Student: The target is a nitroreductase from Branchiibius: MAMVIEQNGFERFFNRLMSRLAKHGFGPMGMQQLIVRGRSSGQERTAAVNPLPLDGSLYLVAARGETQWVRNARASRTVVLRKRSRRSAYVIEQVKGDEAVAVLRTYLKKWGFEVKSFFDGVGPDASAADLAAAAEVHPVFRLSPCPTGRS

The starting design is a 64-residue minibinder: DKELIRDLKIAIRRLKYMIKDVKETGFTPPAGFPGHPYPMSKDEAIEYMEATKEFFEDALEELQ

Predicted structure:
């Protein structure tokens, strides 16, 4: 099969499709709801995140820094990702060092236009030292499947 | 919902062929791909397109 319909035609089709998905409750591409239990209240709290698969693992980047969901996630050590009706539970653990740098570089490459303003202009082409510093302000977490979770 | 499901299937099929083409030829557009305005390497383009295809597949599954 011809591999190409004209790129302008596919781009317009893609944009209309994304708009219709948004109207049906699908968020921006990659966005999911993170559900975490409040550390004092026990009540569920939600936040918008862009989960990142990398090298067979799943990660979250705290683009806004040490927010309430970050503090609650550390206390609870479990979180749920929700995408419309589907829920999946995970154990959450912060990663540091070279792993965090690699995750953050990939995250900025994939989601840069959505999150670049939170990173003070640090992009995917930044030095390892700049990314390591960014990872201290924007913690990186690994998600592991929870035995009680569902998908 | 019928039109949205149809369009998701079309998009998934096109991404499948685009991924195959990048894997076989190594060519990526200089301006990037729909939804991603940065130029990408071969491996980055494949990863982005596979993530996009997965997003559409997930949406299709929830709508059916």
């Amino acid at each position: 099969m011809a591999m190409v319909i004209e790129q302008n035609g596919f781009e317009r089709f893609f944009n209309r499709l994304m708009s219709r998905l948004a109207k049906h409750g699908f968020g921006p591409m990659g966005m999911q709801q993170l559900i975490v239990r409040g550390r004092s209240s026990g009540q569920e709290r939600t936040a918008a995140v862009n989960p990142l698969p990398l090298d067979g693992s799943l990660y979250l980047v705290a683009a806004r820094g040490e927010t309430q969901w970050v503090r609650n996630a550390r206390a609870s050590r479990t979180v749920v990702l929700r995408k419309r009706s589907r829920r999946s539970a995970y154990v959450i653990e912060q990663v540091k060092g070279d792993e965090a740098v690699a995750v953050l570089r990939t995250y900025l490459k994939k989601w840069g236009f959505e999150v670049k303003s939170f990173f003070d202009g640090v992009g995917p082409d930044a030095s390892a030292a700049d990314l390591a510093a960014a990872a201290e302000v924007h913690p990186v977490f690994r998600l592991s499947p929870c035995p009680t979770g569902r998908s | 919902d019928k039109e949205l499901i149809r369009d998701l299937k079309i998009a998934i099929r096109r991404l499948k062929y685009m991924i195959k083409d990048v894997k076989e030829t190594g060519f990526t557009p200089p301006a990037g791909f729909p939804g991603h305005p940065y130029p990408m390497s071969k491996d980055e383009a494949i990863e982005y397109m596979e993530a996009t295809k997965e997003f559409f597949e997930d949406a299709l599954e929830e709508l059916q």

How does it sit on the target?

Tutor: Two helices and the loop between them cover a largely hydrophobic surface. On binder helix 1, Leu4 and Leu8 meet target Leu21, and Asp7 forms a salt bridge with target Arg20. Loop residue Pro34 rests against target Phe10, Glu11 and Phe14. On helix 2, Phe55 and Phe56 together cover target Phe14, Leu17, Met18, Leu21, Phe26 and Met29.

All structures here are computed, and each outcome reflects a predicted interface score, not a measurement.

Student: Each candidate mutates the best binder so far, the parent. What does p.Arg14Tyr do?

Tutor: It ranks about level with the parent. On helix 1, either arginine's long chain or tyrosine's ring can lie against target Phe10, and the ring brings no evident advantage.

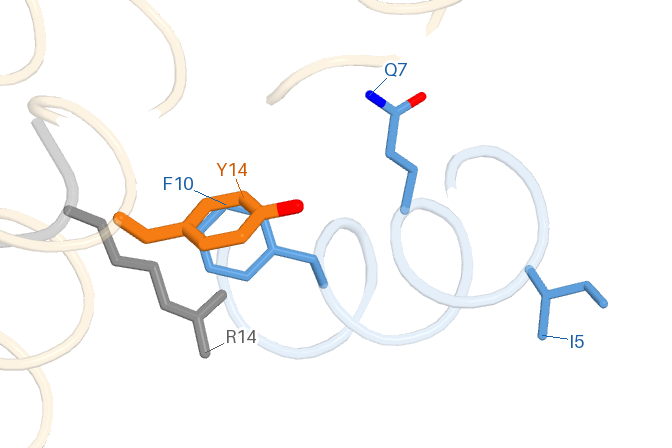
Binder p.Arg14Tyr with target Ile5, Gln7 and Phe10, showing the old side chain in gray, the new in orange and target residues in blue. Each close-up shows one of several predicted models, with close polar atoms joined by dashes; the text goes by what most predictions agree on, which may be fewer bonds.

Student: What about p.Pro29Thr, in the loop?

Tutor: The ranking hardly moves. Threonine sits against target Gln7, which proline only grazes, but that fuller contact appears to count for little.

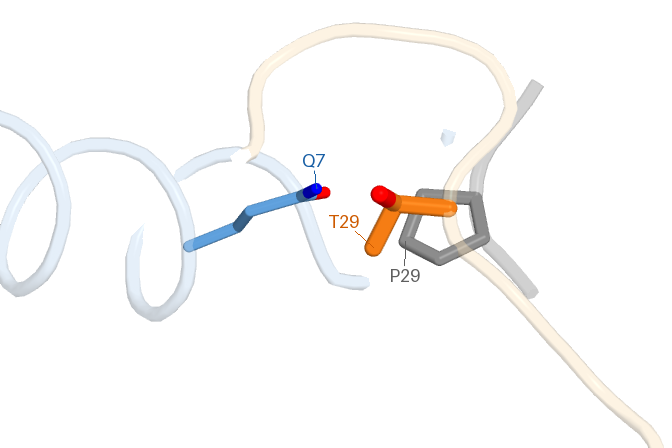
Binder p.Pro29Thr near target Gln7, with the old binder overlaid on the new pose.

Student: And p.Thr52Leu, on helix 2?

Tutor: It is comparable by the score. Leucine touches target Phe14 and Met29 just as threonine does. Elsewhere, binder Glu62 gains a salt bridge to target Arg86, while binder Asp58 loses one to target Lys83.

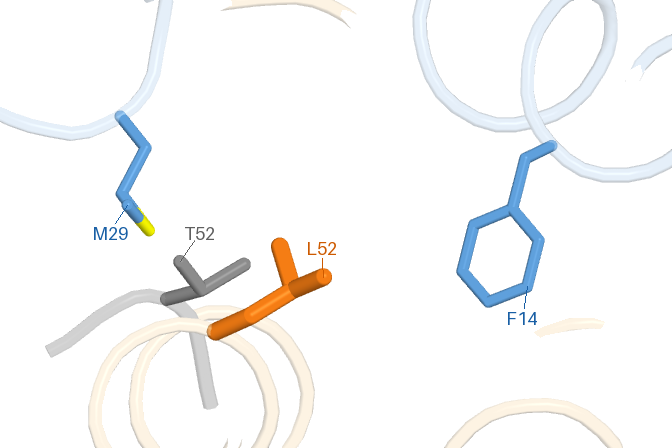
Binder p.Thr52Leu with target Phe14 and Met29.

Student: How does p.Thr52Ala fare?

Tutor: It ranks higher and becomes the parent. Alanine still meets target Phe14 and Met29, and binder Leu15 now reaches target Phe10. Removing a polar, beta-branched side chain may suit both the helix and its nonpolar neighbors. Leucine does that too, but perhaps its bulk cancels the benefit.

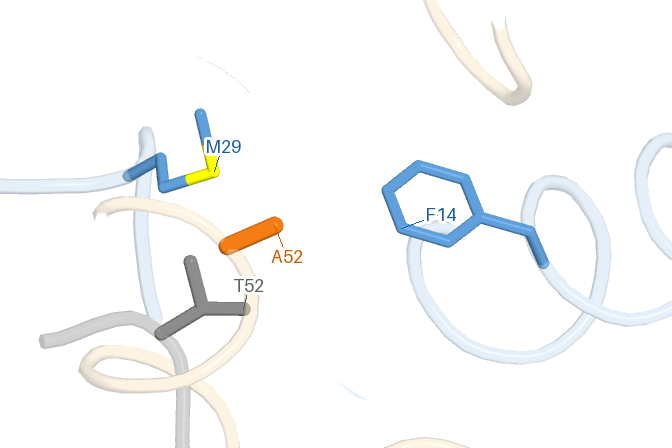
Binder p.Thr52Ala with target Phe14 and Met29.

Student: What comes of p.Glu62Asp?

Tutor: There is no appreciable change in rank. Near the end of helix 2, the shorter acid stays on target Phe26 and adds contact with target Arg84, so either length seems acceptable.

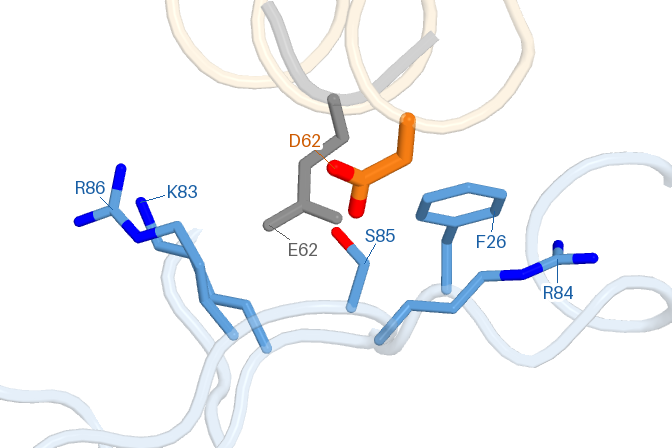
Binder p.Glu62Asp beside target Phe26, Lys83, Arg84 and Arg86.

Student: And p.Ala11Glu, on helix 1?

Tutor: This is a poorer predicted binder. Alanine touches target Phe13, whereas glutamate extends among target Phe10, Phe13, Phe14 and Leu17, and binder Arg14 comes off target Phe10. Placing a charge among hydrophobic side chains probably costs more than the added contacts return.

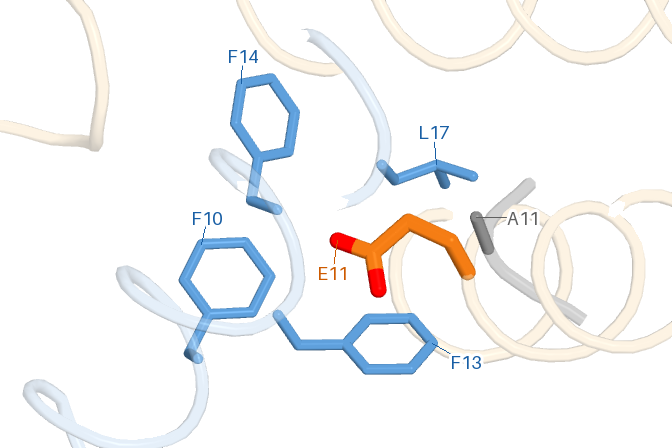
Binder p.Ala11Glu among target Phe10, Phe13, Phe14 and Leu17.

Student: What happens with p.Glu47Lys + p.Ala51Val?

Tutor: The pair is superior by the score, and both helix 2 mutations are carried forward. Binder Glu47 lies against target Lys109 and Lys110, while its replacement meets target Phe113. Binder Ala51 only brushes target Met29, but valine nestles against target Met29, Trp111 and Phe113. Filling that hydrophobic patch is a plausible reason, though neither mutation is tested alone.

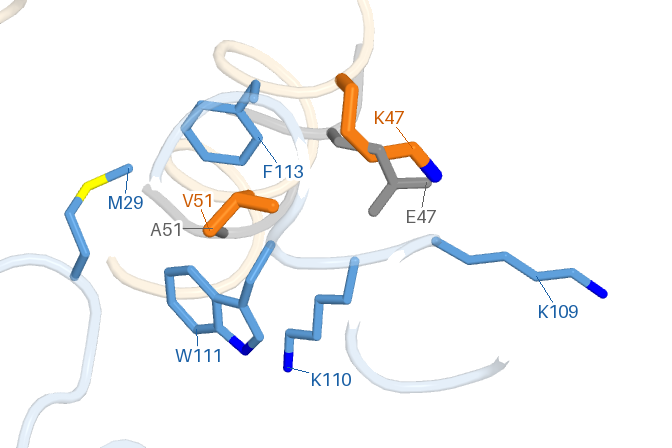
Binder p.Glu47Lys + p.Ala51Val with target Met29, Lys109, Lys110, Trp111 and Phe113.

Student: How does p.Tyr48Val compare with that parent?

Tutor: It ranks lower. From helix 2, tyrosine spans target Met29 and Phe113, whereas valine just skims target Glu114. Binder Val51 also loses those two partners, suggesting that the ring supports the surrounding cluster. A new hydrogen bond from binder His36 to target Glu114 does not make up the difference.

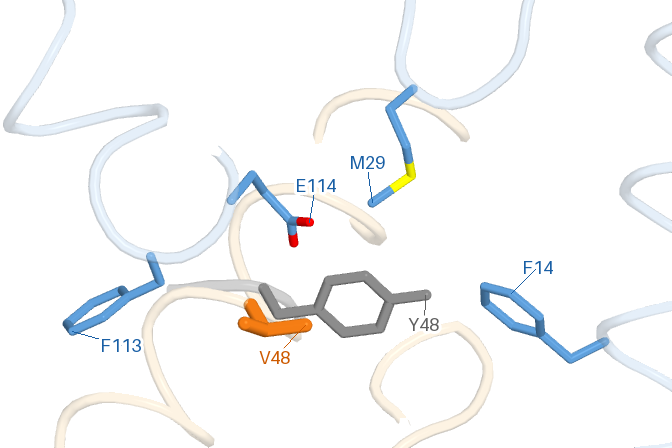
Binder p.Tyr48Val with target Phe14, Met29, Phe113 and Glu114.

Student: What does p.Pro34Leu do in the loop?

Tutor: It roughly ties with the parent. Leucine keeps proline's contacts with target Glu11 and Phe14, adds target Phe10, and makes a backbone hydrogen bond to that same glutamate. The contacts don't explain the lack of a gain.

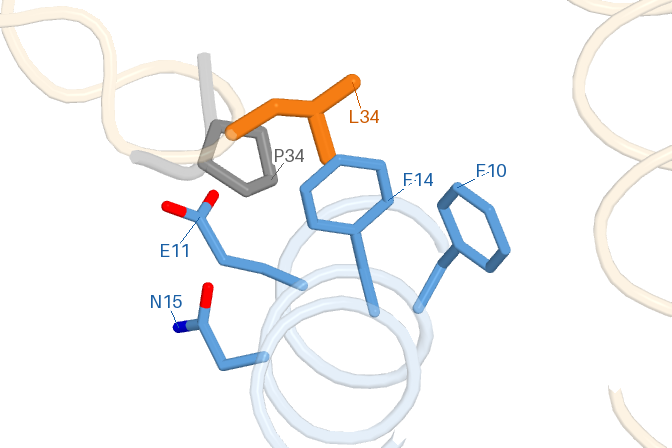
Binder p.Pro34Leu near target Phe10, Glu11, Phe14 and Asn15.

Student: And p.Glu44Arg + p.Phe55Ile, both on helix 2?

Tutor: That candidate is far inferior by the score. Binder Glu44 forms a salt bridge with target Lys116, and arginine puts a like charge there instead. Binder Phe55 contacts target Met18, Leu21 and the loop from Phe26 to Gly30, of which isoleucine retains only Met29. Repulsion and lost packing could both contribute, in unknown shares.

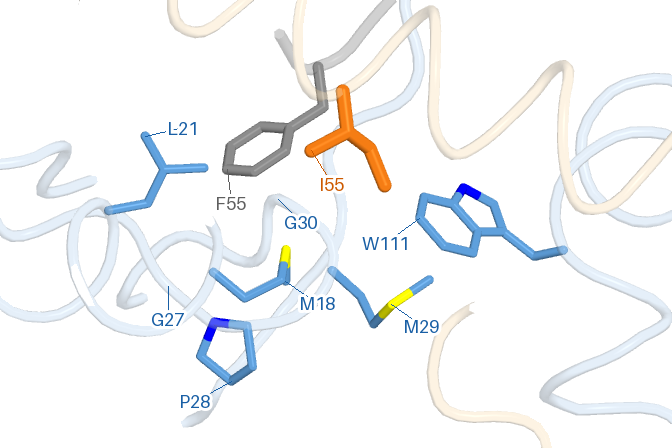
Binder p.Phe55Ile with target Met18, Leu21, Gly27 to Gly30, and Trp111.

Student: What about p.Leu4Val + p.Val51Met?

Tutor: It ranks much lower. On helix 1, Leu4 reaches target Arg20, Leu21 and His24, but the shorter valine keeps only Arg20, and binder Asp1 loses its hydrogen bond to target His24. Methionine at binder position 51 retains valine's partners and adds target Lys110. The loosened start of helix 1 may be responsible, though crowding by methionine cannot be excluded.

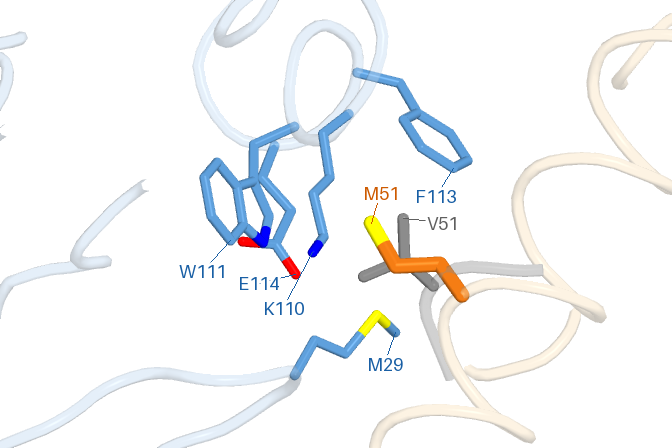
Binder p.Val51Met with target Met29, Lys110, Trp111 and Phe113.

Student: How does p.Leu15Gln + p.Phe33Leu come out?

Tutor: The score is essentially unchanged. On helix 1, leucine's contact with target Phe10 gives way to glutamine's faint touch on target Phe14. Binder loop position 33 has no consistent target contact with either side chain. Both sites seem tolerant of these substitutions.

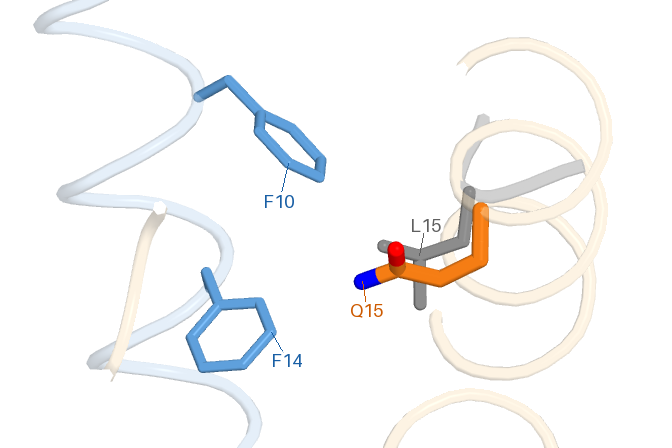
Binder p.Leu15Gln near target Phe10 and Phe14.

Student: And p.Glu3Ala + p.Met40Glu?

Tutor: Together they give a much poorer predicted binder. Position 3 on helix 1 hardly reaches target Arg20 either way. In the loop, Met40 has no stable target contact, and glutamate only brushes target Lys116. These contacts explain little, so the effect may be indirect: binder Asp1, Pro34 and Val51 lose contacts with target His24, Glu11 and Trp111, respectively.

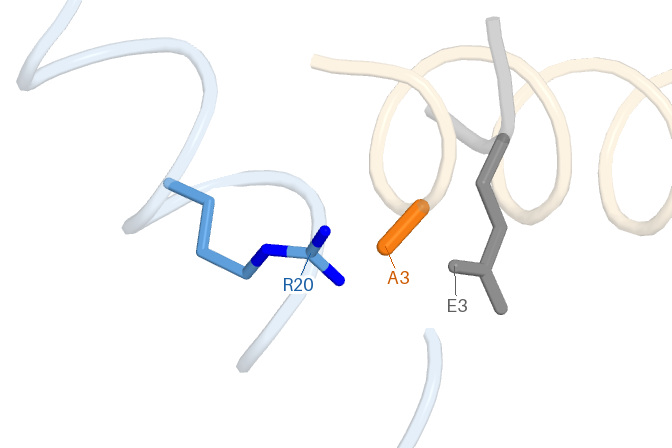
Binder p.Glu3Ala near target Arg20.

Student: What does p.Ala59Tyr do?

Tutor: It falls far below the parent in rank. This helix 2 alanine sits against target Phe26. Tyrosine keeps that contact, adds target Leu21, and hydrogen bonds to the backbone of target Gly27 and Gly30, yet binder Val51 loses target Trp111. Accommodating the large ring may shift the helix away from its preferred fit.

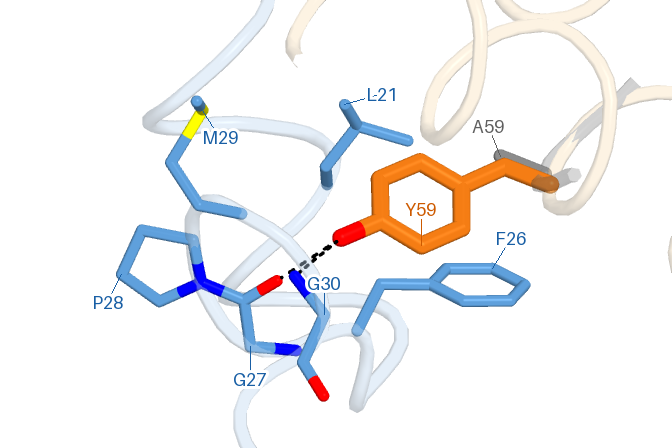
Binder p.Ala59Tyr with target Leu21 and Phe26 to Gly30.

Student: What about p.Glu54Asn + p.Ala59Val?

Tutor: By the score it is far inferior. In the parent, binder Glu54 forms a salt bridge with target Lys110, and binder Ala59 meets target Phe26. The candidate cannot be placed reliably, so its contacts are unknown. Losing the charge or putting a branched side chain in a tight spot might be to blame.

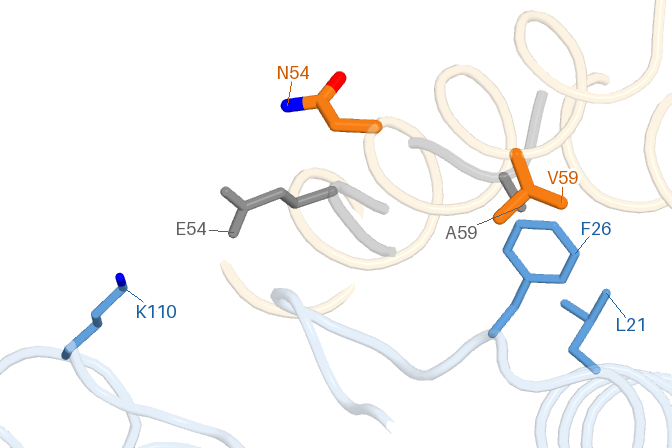
Binder p.Glu54Asn + p.Ala59Val with target Leu21, Phe26 and Lys110.

Student: How does p.Pro29Met + p.Tyr48Gly fare?

Tutor: Predicted binding is much poorer. In the binder loop, methionine gives up proline's contact with target Gln7. Glycine scarcely reaches target Met29 and Phe113, which tyrosine covers, and it also tends to destabilize helices. That agrees with p.Tyr48Val, although the loop mutation may contribute.

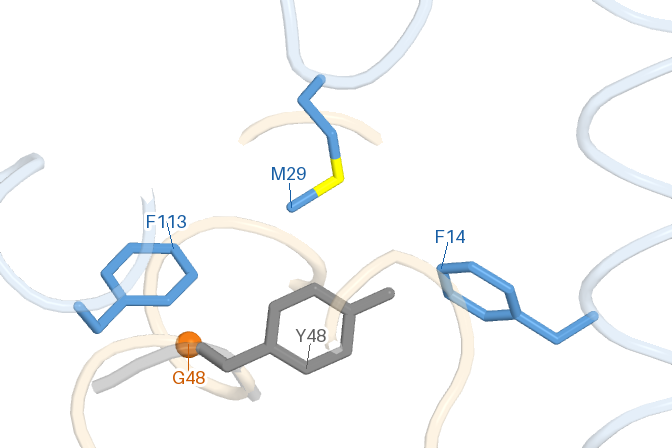
Binder p.Tyr48Gly with target Phe14, Met29 and Phe113.

Student: And p.Phe27Tyr?

Tutor: It ranks alongside the parent, which stays. The loop phenylalanine touches target Met3, while tyrosine finds no lasting partner on the target, so that contact looks dispensable.

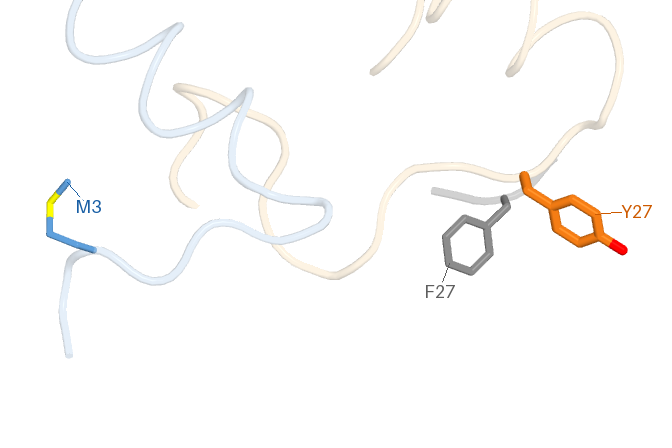
Binder p.Phe27Tyr with target Met3.

Student: What happens with p.Glu3Thr?

Tutor: This one is inferior by the score. Both side chains only graze target Arg20, but binder Asp1 loses its hydrogen bond to target His24, as it does in the candidate containing p.Glu3Ala. Glutamate often stabilizes a helix's first turn, so it may help position the binder's N-terminus.

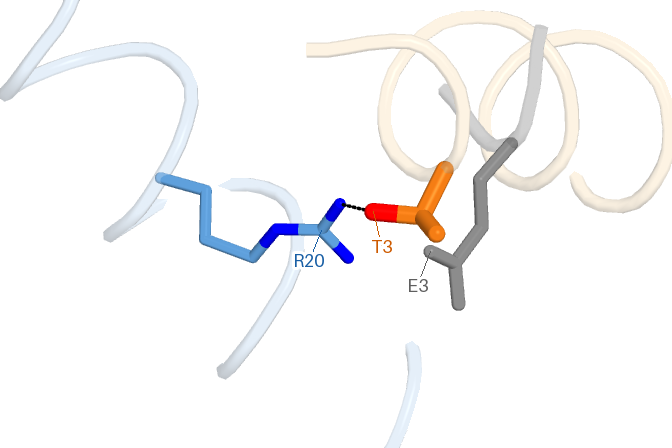
Binder p.Glu3Thr near target Arg20.

Student: What does p.Glu44Asp do?

Tutor: It is a better predicted binder and becomes the parent. Like glutamate, aspartate on helix 2 lies against target Phe113 and pairs with target Lys116. Farther along, binder Glu62 gains a salt bridge to target Lys83. The shorter acid may hold its charge pair with less flexibility, but the local contacts alone don't explain the gain.

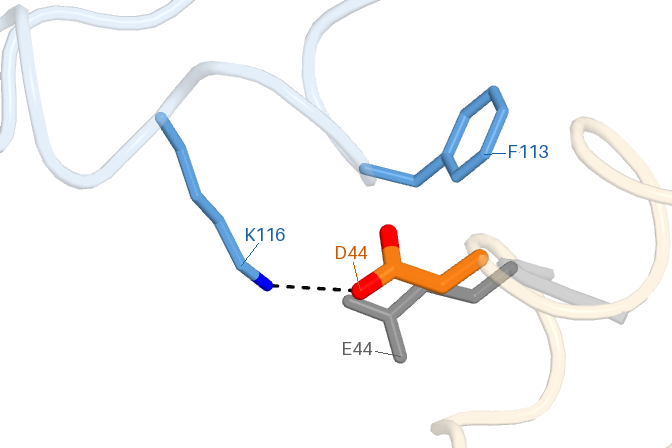
Binder p.Glu44Asp with target Phe113 and Lys116.

Student: Which design ranks highest overall?

Tutor: The one carrying p.Glu44Asp + p.Glu47Lys + p.Ala51Val + p.Thr52Ala ranks far higher than the start, and its interface is confidently predicted. Its sequence is: DKELIRDLKIAIRRLKYMIKDVKETGFTPPAGFPGHPYPMSKDDAIKYMEVAKEFFEDALEELQ

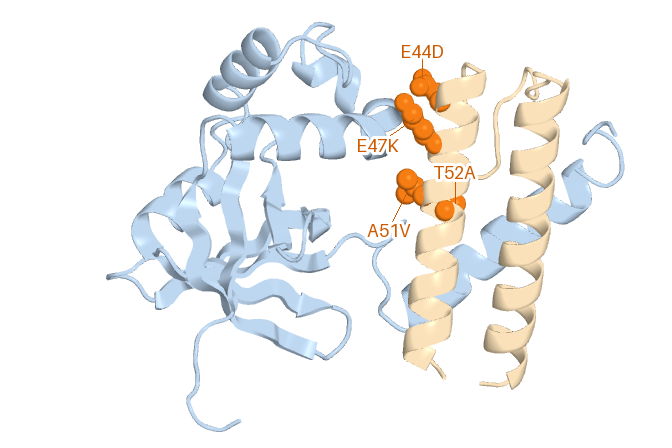
The final complex, with the target in pale blue, the binder in pale orange and side chains that differ from the start as orange spheres.

Student: So what does this target want from a binder?

Tutor: The predictions favor closely fitted hydrophobic packing bordered by complementary charges. On binder helix 2, that means large aromatics: Tyr48 across target Met29 and Phe113, and Phe55 and Phe56 around target Met18 and Leu21. Of these, only Tyr48 is tested alone. Smaller residues fit between them, with alanine at 52 and 59, and valine at 51, introduced together with Lys47. On helix 1, Leu4 and Leu8 extend the nonpolar face, while Glu3 seems to help indirectly.

Around that core, the favored design sets acids opposite the target's basic residues: binder Asp7, Asp44 and Glu54 pair with target Arg20, Lys116 and Lys110, respectively, and binder Glu62 with target Lys83 and Arg84.

The predictions argue against an acid at binder position 11, a small side chain at 48, a bulky ring at 59 and threonine at 3. Less certainly, because the evidence comes from paired mutations, they disfavor a positive charge at 44, shortening Leu4, and losing the acid at 54 or the ring at 55. They favor added contact only where a side chain's size and polarity suit the surface it meets.